Nanobody edits at a helix and loop site on an alphaproteobacterial integrase

A tyrosine near the end of a helix marks the site examined here on an integrase from Alphaproteobacteria. Just beyond it the chain turns through a glycine and two prolines, and a leucine and an arginine from an earlier helix lie nearby. The binder is a 124-residue nanobody. All structures are computed, and each verdict rests on a prediction of the interface, with no affinity measured.

Target sequence: MIEIISDLPVSSLRQRMIDEMNMRRFARKTQIDYIRHVERFAYYLGRPPDTATPEDLRQFQIDQRDAGVGLPTMNSIVSALRFFFTRTLDRPDLSRRLYWTCNGCIIASLQSSVRLR

Starting nanobody: QVQLQESGGGLVQAGGSLRLSCAASGRTSSIYNVGWFRQAPGKEREFVATVMLFFDLTVYADFVKGRFTLSRDNAKNMVYLQMNSLKPEDTAVYYCGASLQRLDFRVAENYDYWGQGTQVTVSS

Co-folded model of the target and the binder:
Amino acid sequence: MIEIISDLPVSSLRQRMIDEMNMRRFARKTQIDYIRHVERFAYYLGRPPDTATPEDLRQFQIDQRDAGVGLPTMNSIVSALRFFFTRTLDRPDLSRRLYWTCNGCIIASLQSSVRLR
Amino acid sequence: QVQLQESGGGLVQAGGSLRLSCAASGRTSSIYNVGWFRQAPGKEREFVATVMLFFDLTVYADFVKGRFTLSRDNAKNMVYLQMNSLKPEDTAVYYCGASLQRLDFRVAENYDYWGQGTQVTVSS
Repeated sequence: MIEIISDLPVSSLRQRMIDEMNMRRFARKTQIDYIRHVERFAYYLGRPPDTATPEDLRQFQIDQRDAGVGLPTMNSIVSALRFFFTRTLDRPDLSRRLYWTCNGCIIASLQSSVRLR
Repeated sequence: QVQLQESGGGLVQAGGSLRLSCAASGRTSSIYNVGWFRQAPGKEREFVATVMLFFDLTVYADFVKGRFTLSRDNAKNMVYLQMNSLKPEDTAVYYCGASLQRLDFRVAENYDYWGQGTQVTVSS
């Protein structure tokens, strides 16, 4: 059985994210990179990215660090996923569970939540 | 019922390109994912790429590293796998699978229908 999300959407999730980026005049390279990051996150999940949970996000960031992903790349992925969750999925609660990384640490979410406003 | 037919395999030199096609017929409106897997002799089917049809998102295994591009033609119920910069280790039988369920798309056992496969051989 197909569980269709509400009435059939006029546009796909990809197109909705593109529309949000176009409205904000993101460069084409940035748009391509952001979608690629969402698709790689979906690969990590094995599920559609709108099904992510806070625990999925925490484990994802741990696994990236353990796989040796560099800090600039990890933070670039955070930028893309925060945009996706906040602007495309209207889930800023998930965006707040993605932590910026530094040398050997993850910045506490309380500090990040206050600054996101 | 869904029927899948792969085509486009063959013999190619390393660095070359092939385009695989998967034609879907039957009750295709129920398909969540169309994925490509490959199987080398003595190994299990390995995930290559999938498209999540309702989301229009494409997902690739890490070993692909930008060499393969998955695309589709919904009017013809066709999914294509463009394979560039082929390496000898890409030699395998490539299978197209269709999943009717929202299960882990990286796991071959979660696909409900399969084509017969198409051989890809990459020579050095």

Residues are numbered sequentially along each chain, without an antibody numbering scheme. Each round edits the nanobody and compares the variant with the parent sequence, the best design up to that point.

Round 1 combines S30F, D56E, R102Y and F105Y, and gives a far poorer predicted binder with no reliable pose. In the parent sequence, Phe105 of CDR3 lies against target Tyr43, Gly46 and Arg47, and Asp56 of CDR2 contacts target Arg14. Adding a hydroxyl to the first or lengthening the second may disturb the fit, but the four edits cannot be separated.

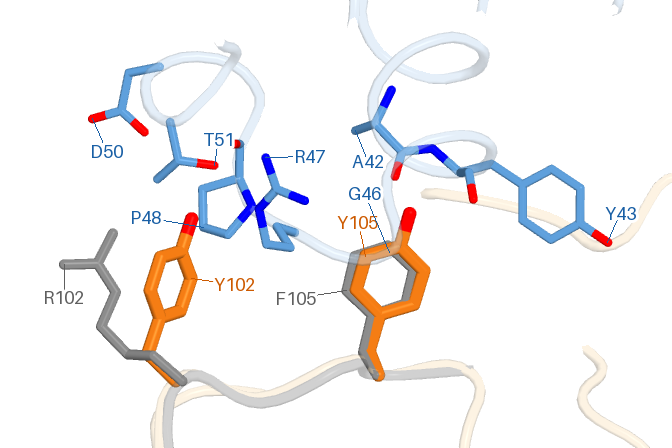
F105Y and R102Y with target Tyr43, Gly46, Pro48 and Asp50, showing old side chains in gray, new ones in orange and target residues in blue. Dashes in these pictures mark polar contacts in a single prediction; the text goes by what most predictions agree on, which may be fewer bonds.

Round 2 makes L57H, D104K, F105E and R106N. The variant is a much poorer predicted binder, and its placement is uncertain. Leu57 of CDR2 had rested against target Arg14, Glu39 and Pro49, while binder residues 104 to 106 all met target Gly46. Two hydrophobic side chains become polar or charged, which plausibly weakens both patches.

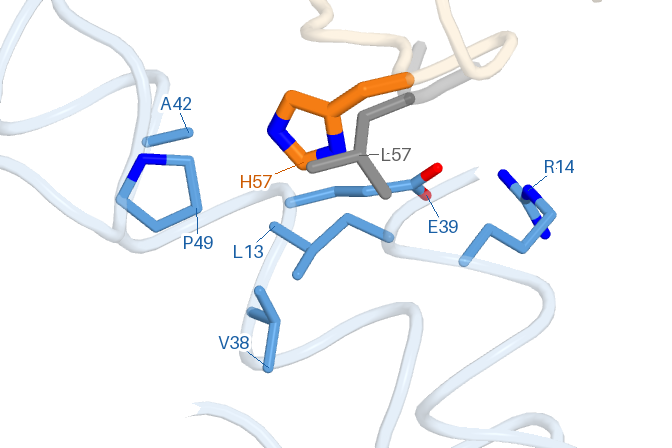
L57H with target Arg14, Glu39 and Pro49.

In round 3, S29H and F105R yield a far poorer predicted binder that finds no settled position. Ser29 of CDR1 had no stable contact, so suspicion falls on the replacement of Phe105, which would put a positive charge beside target Arg47.

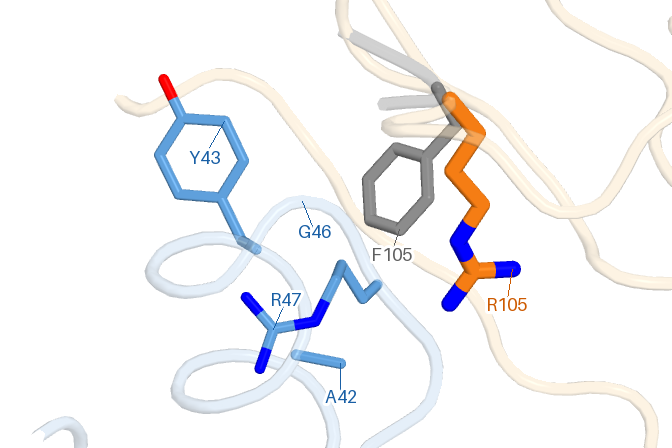
F105R with target Tyr43, Gly46 and Arg47.

Round 4 introduces S29L, Y32F, F55L and L57I, and the result is a much poorer predicted binder without a dependable pose. Neither CDR1 residue held a steady contact, whereas Phe55 of CDR2 lay against target Leu13, Pro48 and Asp50. Both CDR2 replacements are hydrophobic, so shape may matter here as well as nonpolar character.

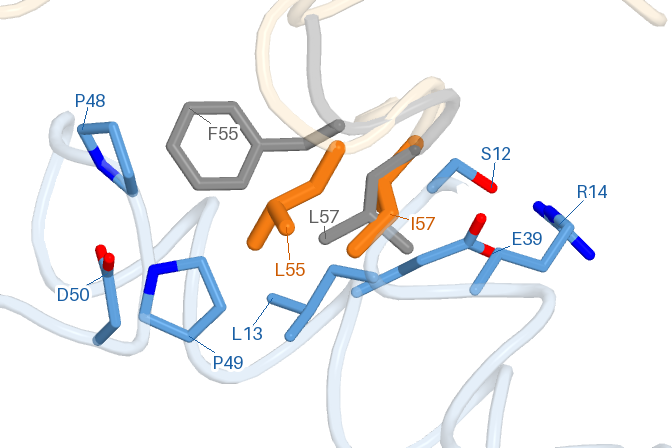
F55L and L57I with target Leu13, Arg14, Glu39 and Pro48.

With Y32Q, F55R, V59S and D104E, round 5 produces a far poorer predicted binder whose orientation is unresolved. The edits replace the ring beside target Leu13 with a charge, and the valine against target Tyr43 with a small polar group. Either could cost hydrophobic contact.

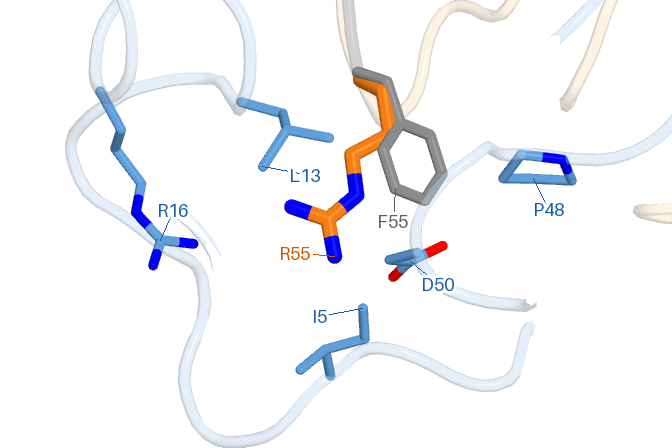
F55R with target Leu13, Pro48 and Asp50.

Round 6 tests S29P, V34M, F54L and D104N. This variant is a better predicted binder and becomes the parent sequence. Phe54 of CDR2 only grazed target Ser12, but Leu54 sits against target Leu8 and Pro48 and forms a main-chain hydrogen bond with target Leu13. Asn104 keeps the contact with target Gly46, Pro29 brushes target Ile5, and Met34 makes no lasting contact.

The pose also shifts. Binder Phe55 gives up target Pro48 and its main-chain bond to target Arg14, and now packs against Arg14, Ile35 and Val38, while framework Phe47 leaves target Tyr43. A better-seated CDR2 is a reasonable explanation, although no edit is isolated.

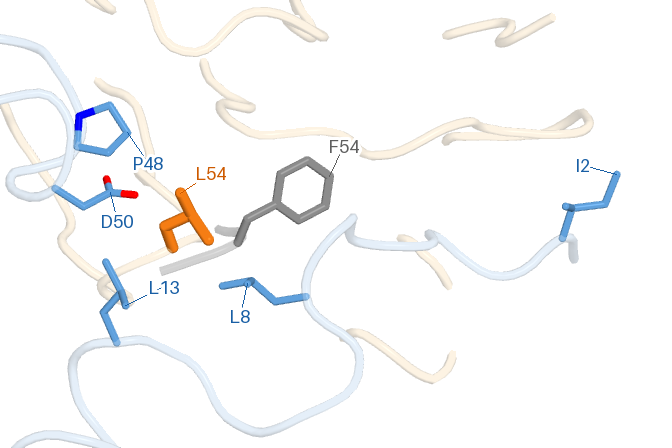
F54L with target Leu8, Leu13 and Pro48.

Round 7 makes the single CDR3 edit L103G, which gives a better predicted binder and is carried forward. Leu103 made only marginal contact with target Gly46 and Arg47. Glycine does likewise and also skims target Pro48, while binder Leu54 gains target Pro9. Removing the side chain may let the loop settle closer, though the contacts explain little.

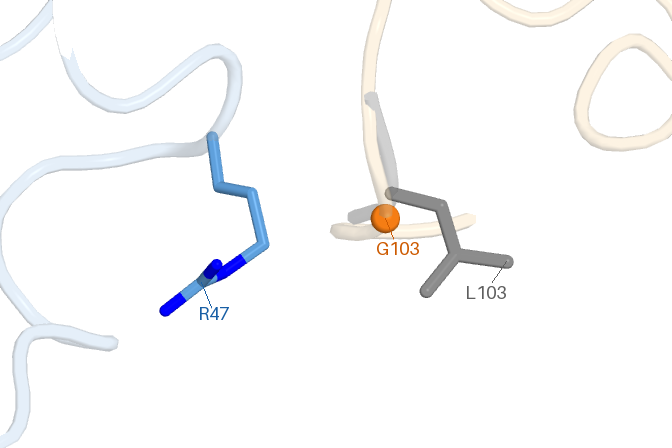
L103G with target Arg47.

In round 8, L54Y, F55Y, N104Y and F105Q make a much poorer predicted binder, with no credible pose. Binder Leu54 had bonded to the backbone of target Leu13 and Arg14, and binder Phe55 lay among target Leu13, Ile35, Val38 and Phe84. Tyrosines may be too large or polar for this largely hydrophobic surface, although the CDR3 edits could also contribute.

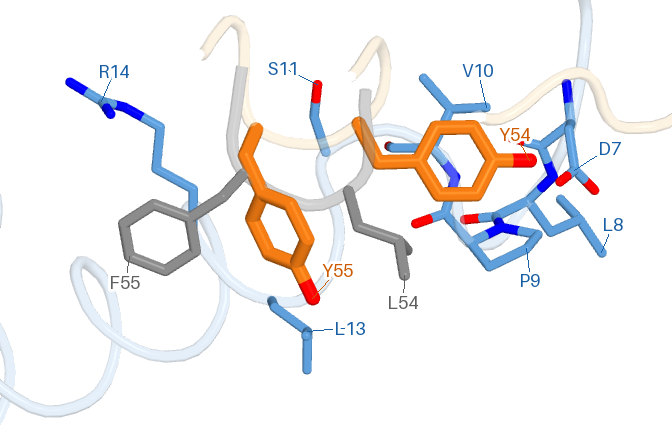
F55Y and L54Y with target Pro9, Leu13 and Arg14.

Round 9 tries T28G in CDR1 and gives a comparable predicted binder, so the parent sequence stays. Threonine grazed target Ile4, and glycine grazes Ile4 and Ile5. Binder Leu54 loses target Pro9 at no evident cost, which suggests that this contact is dispensable.

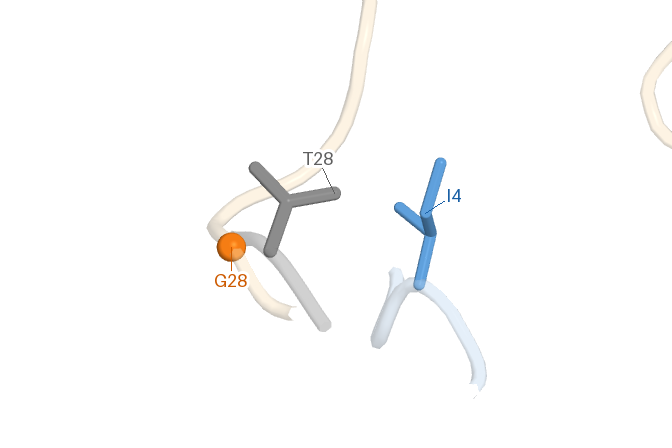
T28G with target Ile4.

Round 10 combines S30Y, M52L, G103E and N104R. A far poorer predicted binder results, and it cannot be placed reliably. Ser30 had touched target Asp7, and Met52 of CDR2 lay on target Pro48 and Pro49. Branching at position 52, or long charged side chains beside target Gly46, may crowd the target's loop.

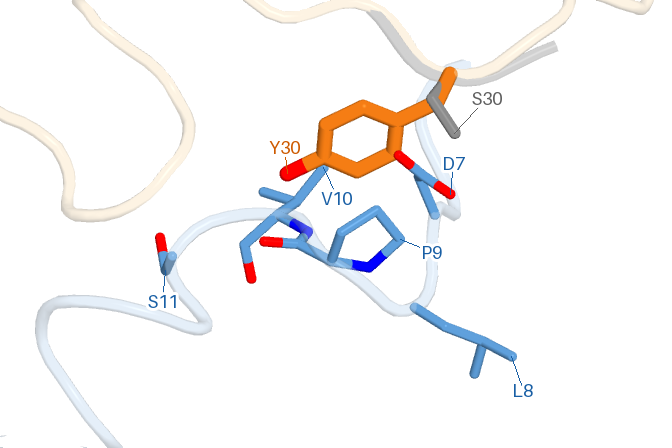
S30Y with target Asp7, Leu8 and Pro9.

The round 11 pair, L57N and R106K, is a much poorer predicted binder. Leu57 covered target Glu39, Ala42 and Tyr43, whereas asparagine reaches only Glu39. Lys106 touches target Tyr43 but lacks the hydrogen bond that arginine made to its backbone. Binder Phe55 gains target Met17 and Pro49, apparently too little to offset these losses.

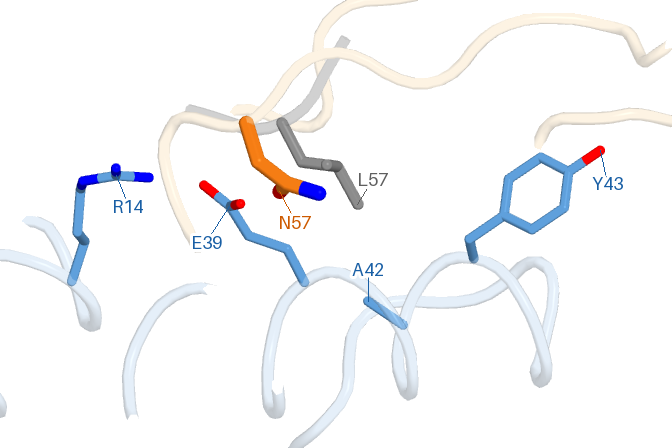
L57N with target Glu39, Ala42 and Tyr43.

Round 12 makes G26F and L53A, giving a poorer predicted binder. In CDR1, Phe26 forms a main-chain hydrogen bond with target Ile5, where glycine only brushed Glu3 and Ile4. Position 53 has no steady contact before or after. However, binder Leu54 no longer packs against target Leu13, nor binder Phe105 against target Arg47, so a peripheral gain may come at the expense of central packing.

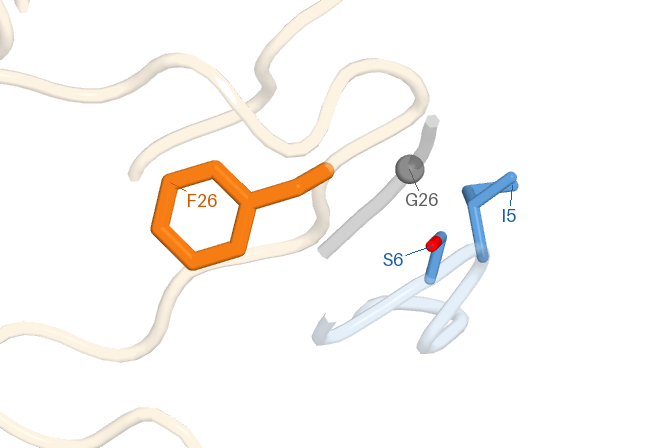
G26F with target Ile5 and Ser6.

For round 13, the edits are F55H, L57E, R102G and F105L, and the variant is a far poorer predicted binder lacking a trustworthy pose. It makes two hydrophobic CDR2 residues more polar and puts a negative charge beside target Glu39. It also removes binder Arg102, which lay on target Pro48 and formed a salt bridge with target Asp50. Any of these could contribute.

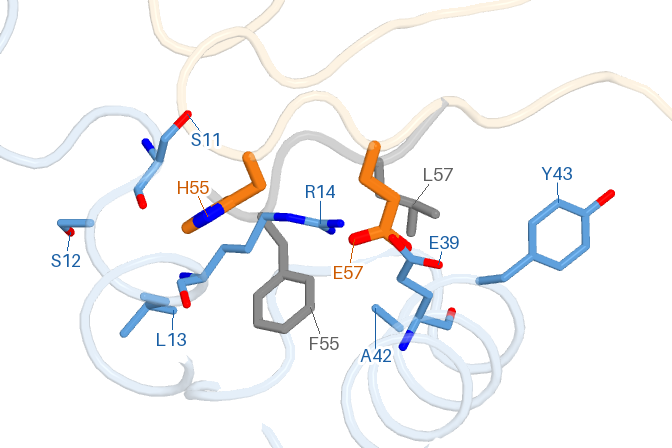
F55H and L57E with target Leu13, Arg14, Glu39 and Tyr43.

Round 14 applies G26L, S30A, L54E and G103Q. The nanobody becomes a poorer predicted binder and docks differently. Glu54 forms a salt bridge with target Arg36 in place of leucine's packing and backbone bonds around target Leu13. Both CDR1 positions lose contact, and Gln103 just reaches target Tyr43. The new charge pair appears not to replace the original fit.

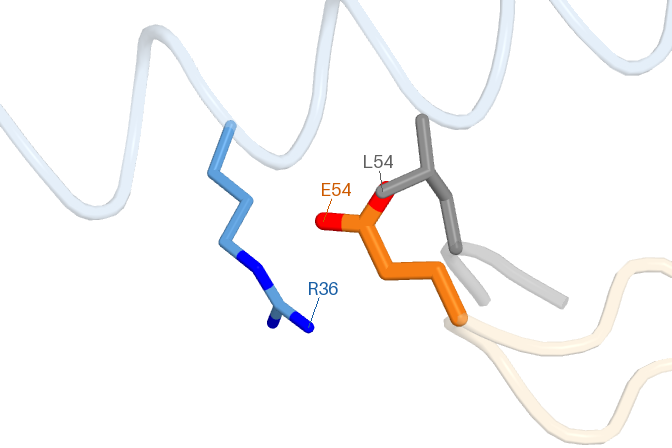
L54E with target Arg36.

In round 15, Q101N and F105M in CDR3 give a better predicted binder, which becomes the parent sequence. Position 101 makes no steady contact in either form. Met105 keeps the packing and main-chain bond with target Gly46 but releases target Arg47, which binder Met52 picks up along with Ala42. Binder Phe55 trades target Ile35 for Pro49. The flexible methionine may let its neighbors settle, though an indirect effect of Q101N remains possible.

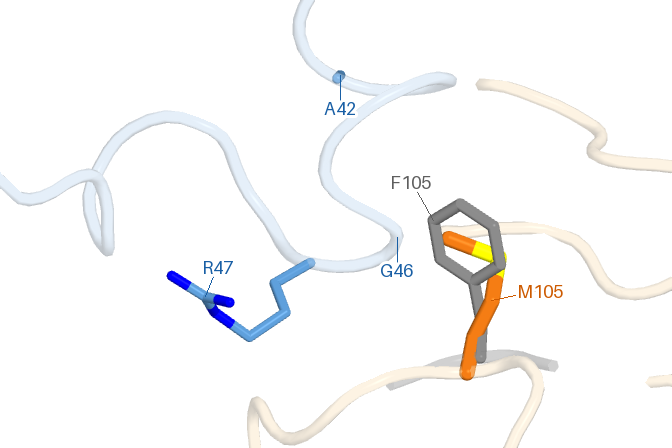
F105M with target Ala42, Gly46 and Arg47.

Round 16 tests L57P alone and yields a far poorer predicted binder with no well-defined pose. Proline is unlikely to span target Glu39, Ala42 and Tyr43 as leucine does, and its constrained backbone may distort CDR2.

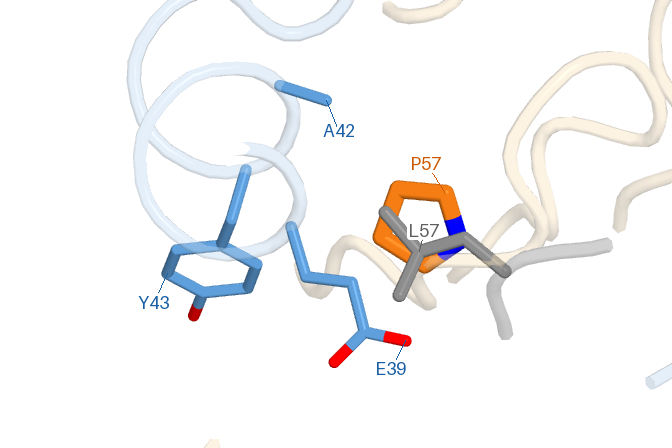
L57P with target Glu39, Ala42 and Tyr43.

The best design overall comes from round 15 and carries S29P, V34M, F54L, Q101N, L103G, D104N and F105M. It is a far better predicted binder than the starting nanobody, and its interface is modelled with confidence.

Final sequence: QVQLQESGGGLVQAGGSLRLSCAASGRTPSIYNMGWFRQAPGKEREFVATVMLLFDLTVYADFVKGRFTLSRDNAKNMVYLQMNSLKPEDTAVYYCGASLNRGNMRVAENYDYWGQGTQVTVSS

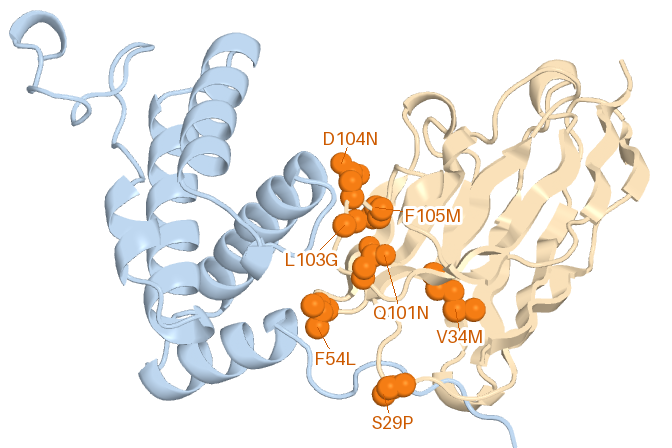
The final complex, with the target in pale blue, the binder in pale orange and side chains that differ from the start as orange spheres.

The predictions favor a hydrophobic CDR2 of closely matched shape. Binder Leu54 packs against target Leu13 and Pro48, and Phe55 lies among target Leu13, Arg14, Val38, Glu39, Pro49 and Phe84. Binder Leu57 and Val59 cover the helix around target Tyr43, while Met52 meets target Ala42, Arg47 and Pro48. In CDR3, the predictions favor glycine at 103, methionine at 105 against target Gly46, and arginines at 102 and 106 for target Asp50 and the backbone of target Tyr43.

The predictions argue against proline at binder position 57 and, less directly, against polar or charged residues at 54, 55, 57 and 105. Every variant that replaces Phe55 or Leu57 is a far poorer predicted binder, although only L57P is tested alone.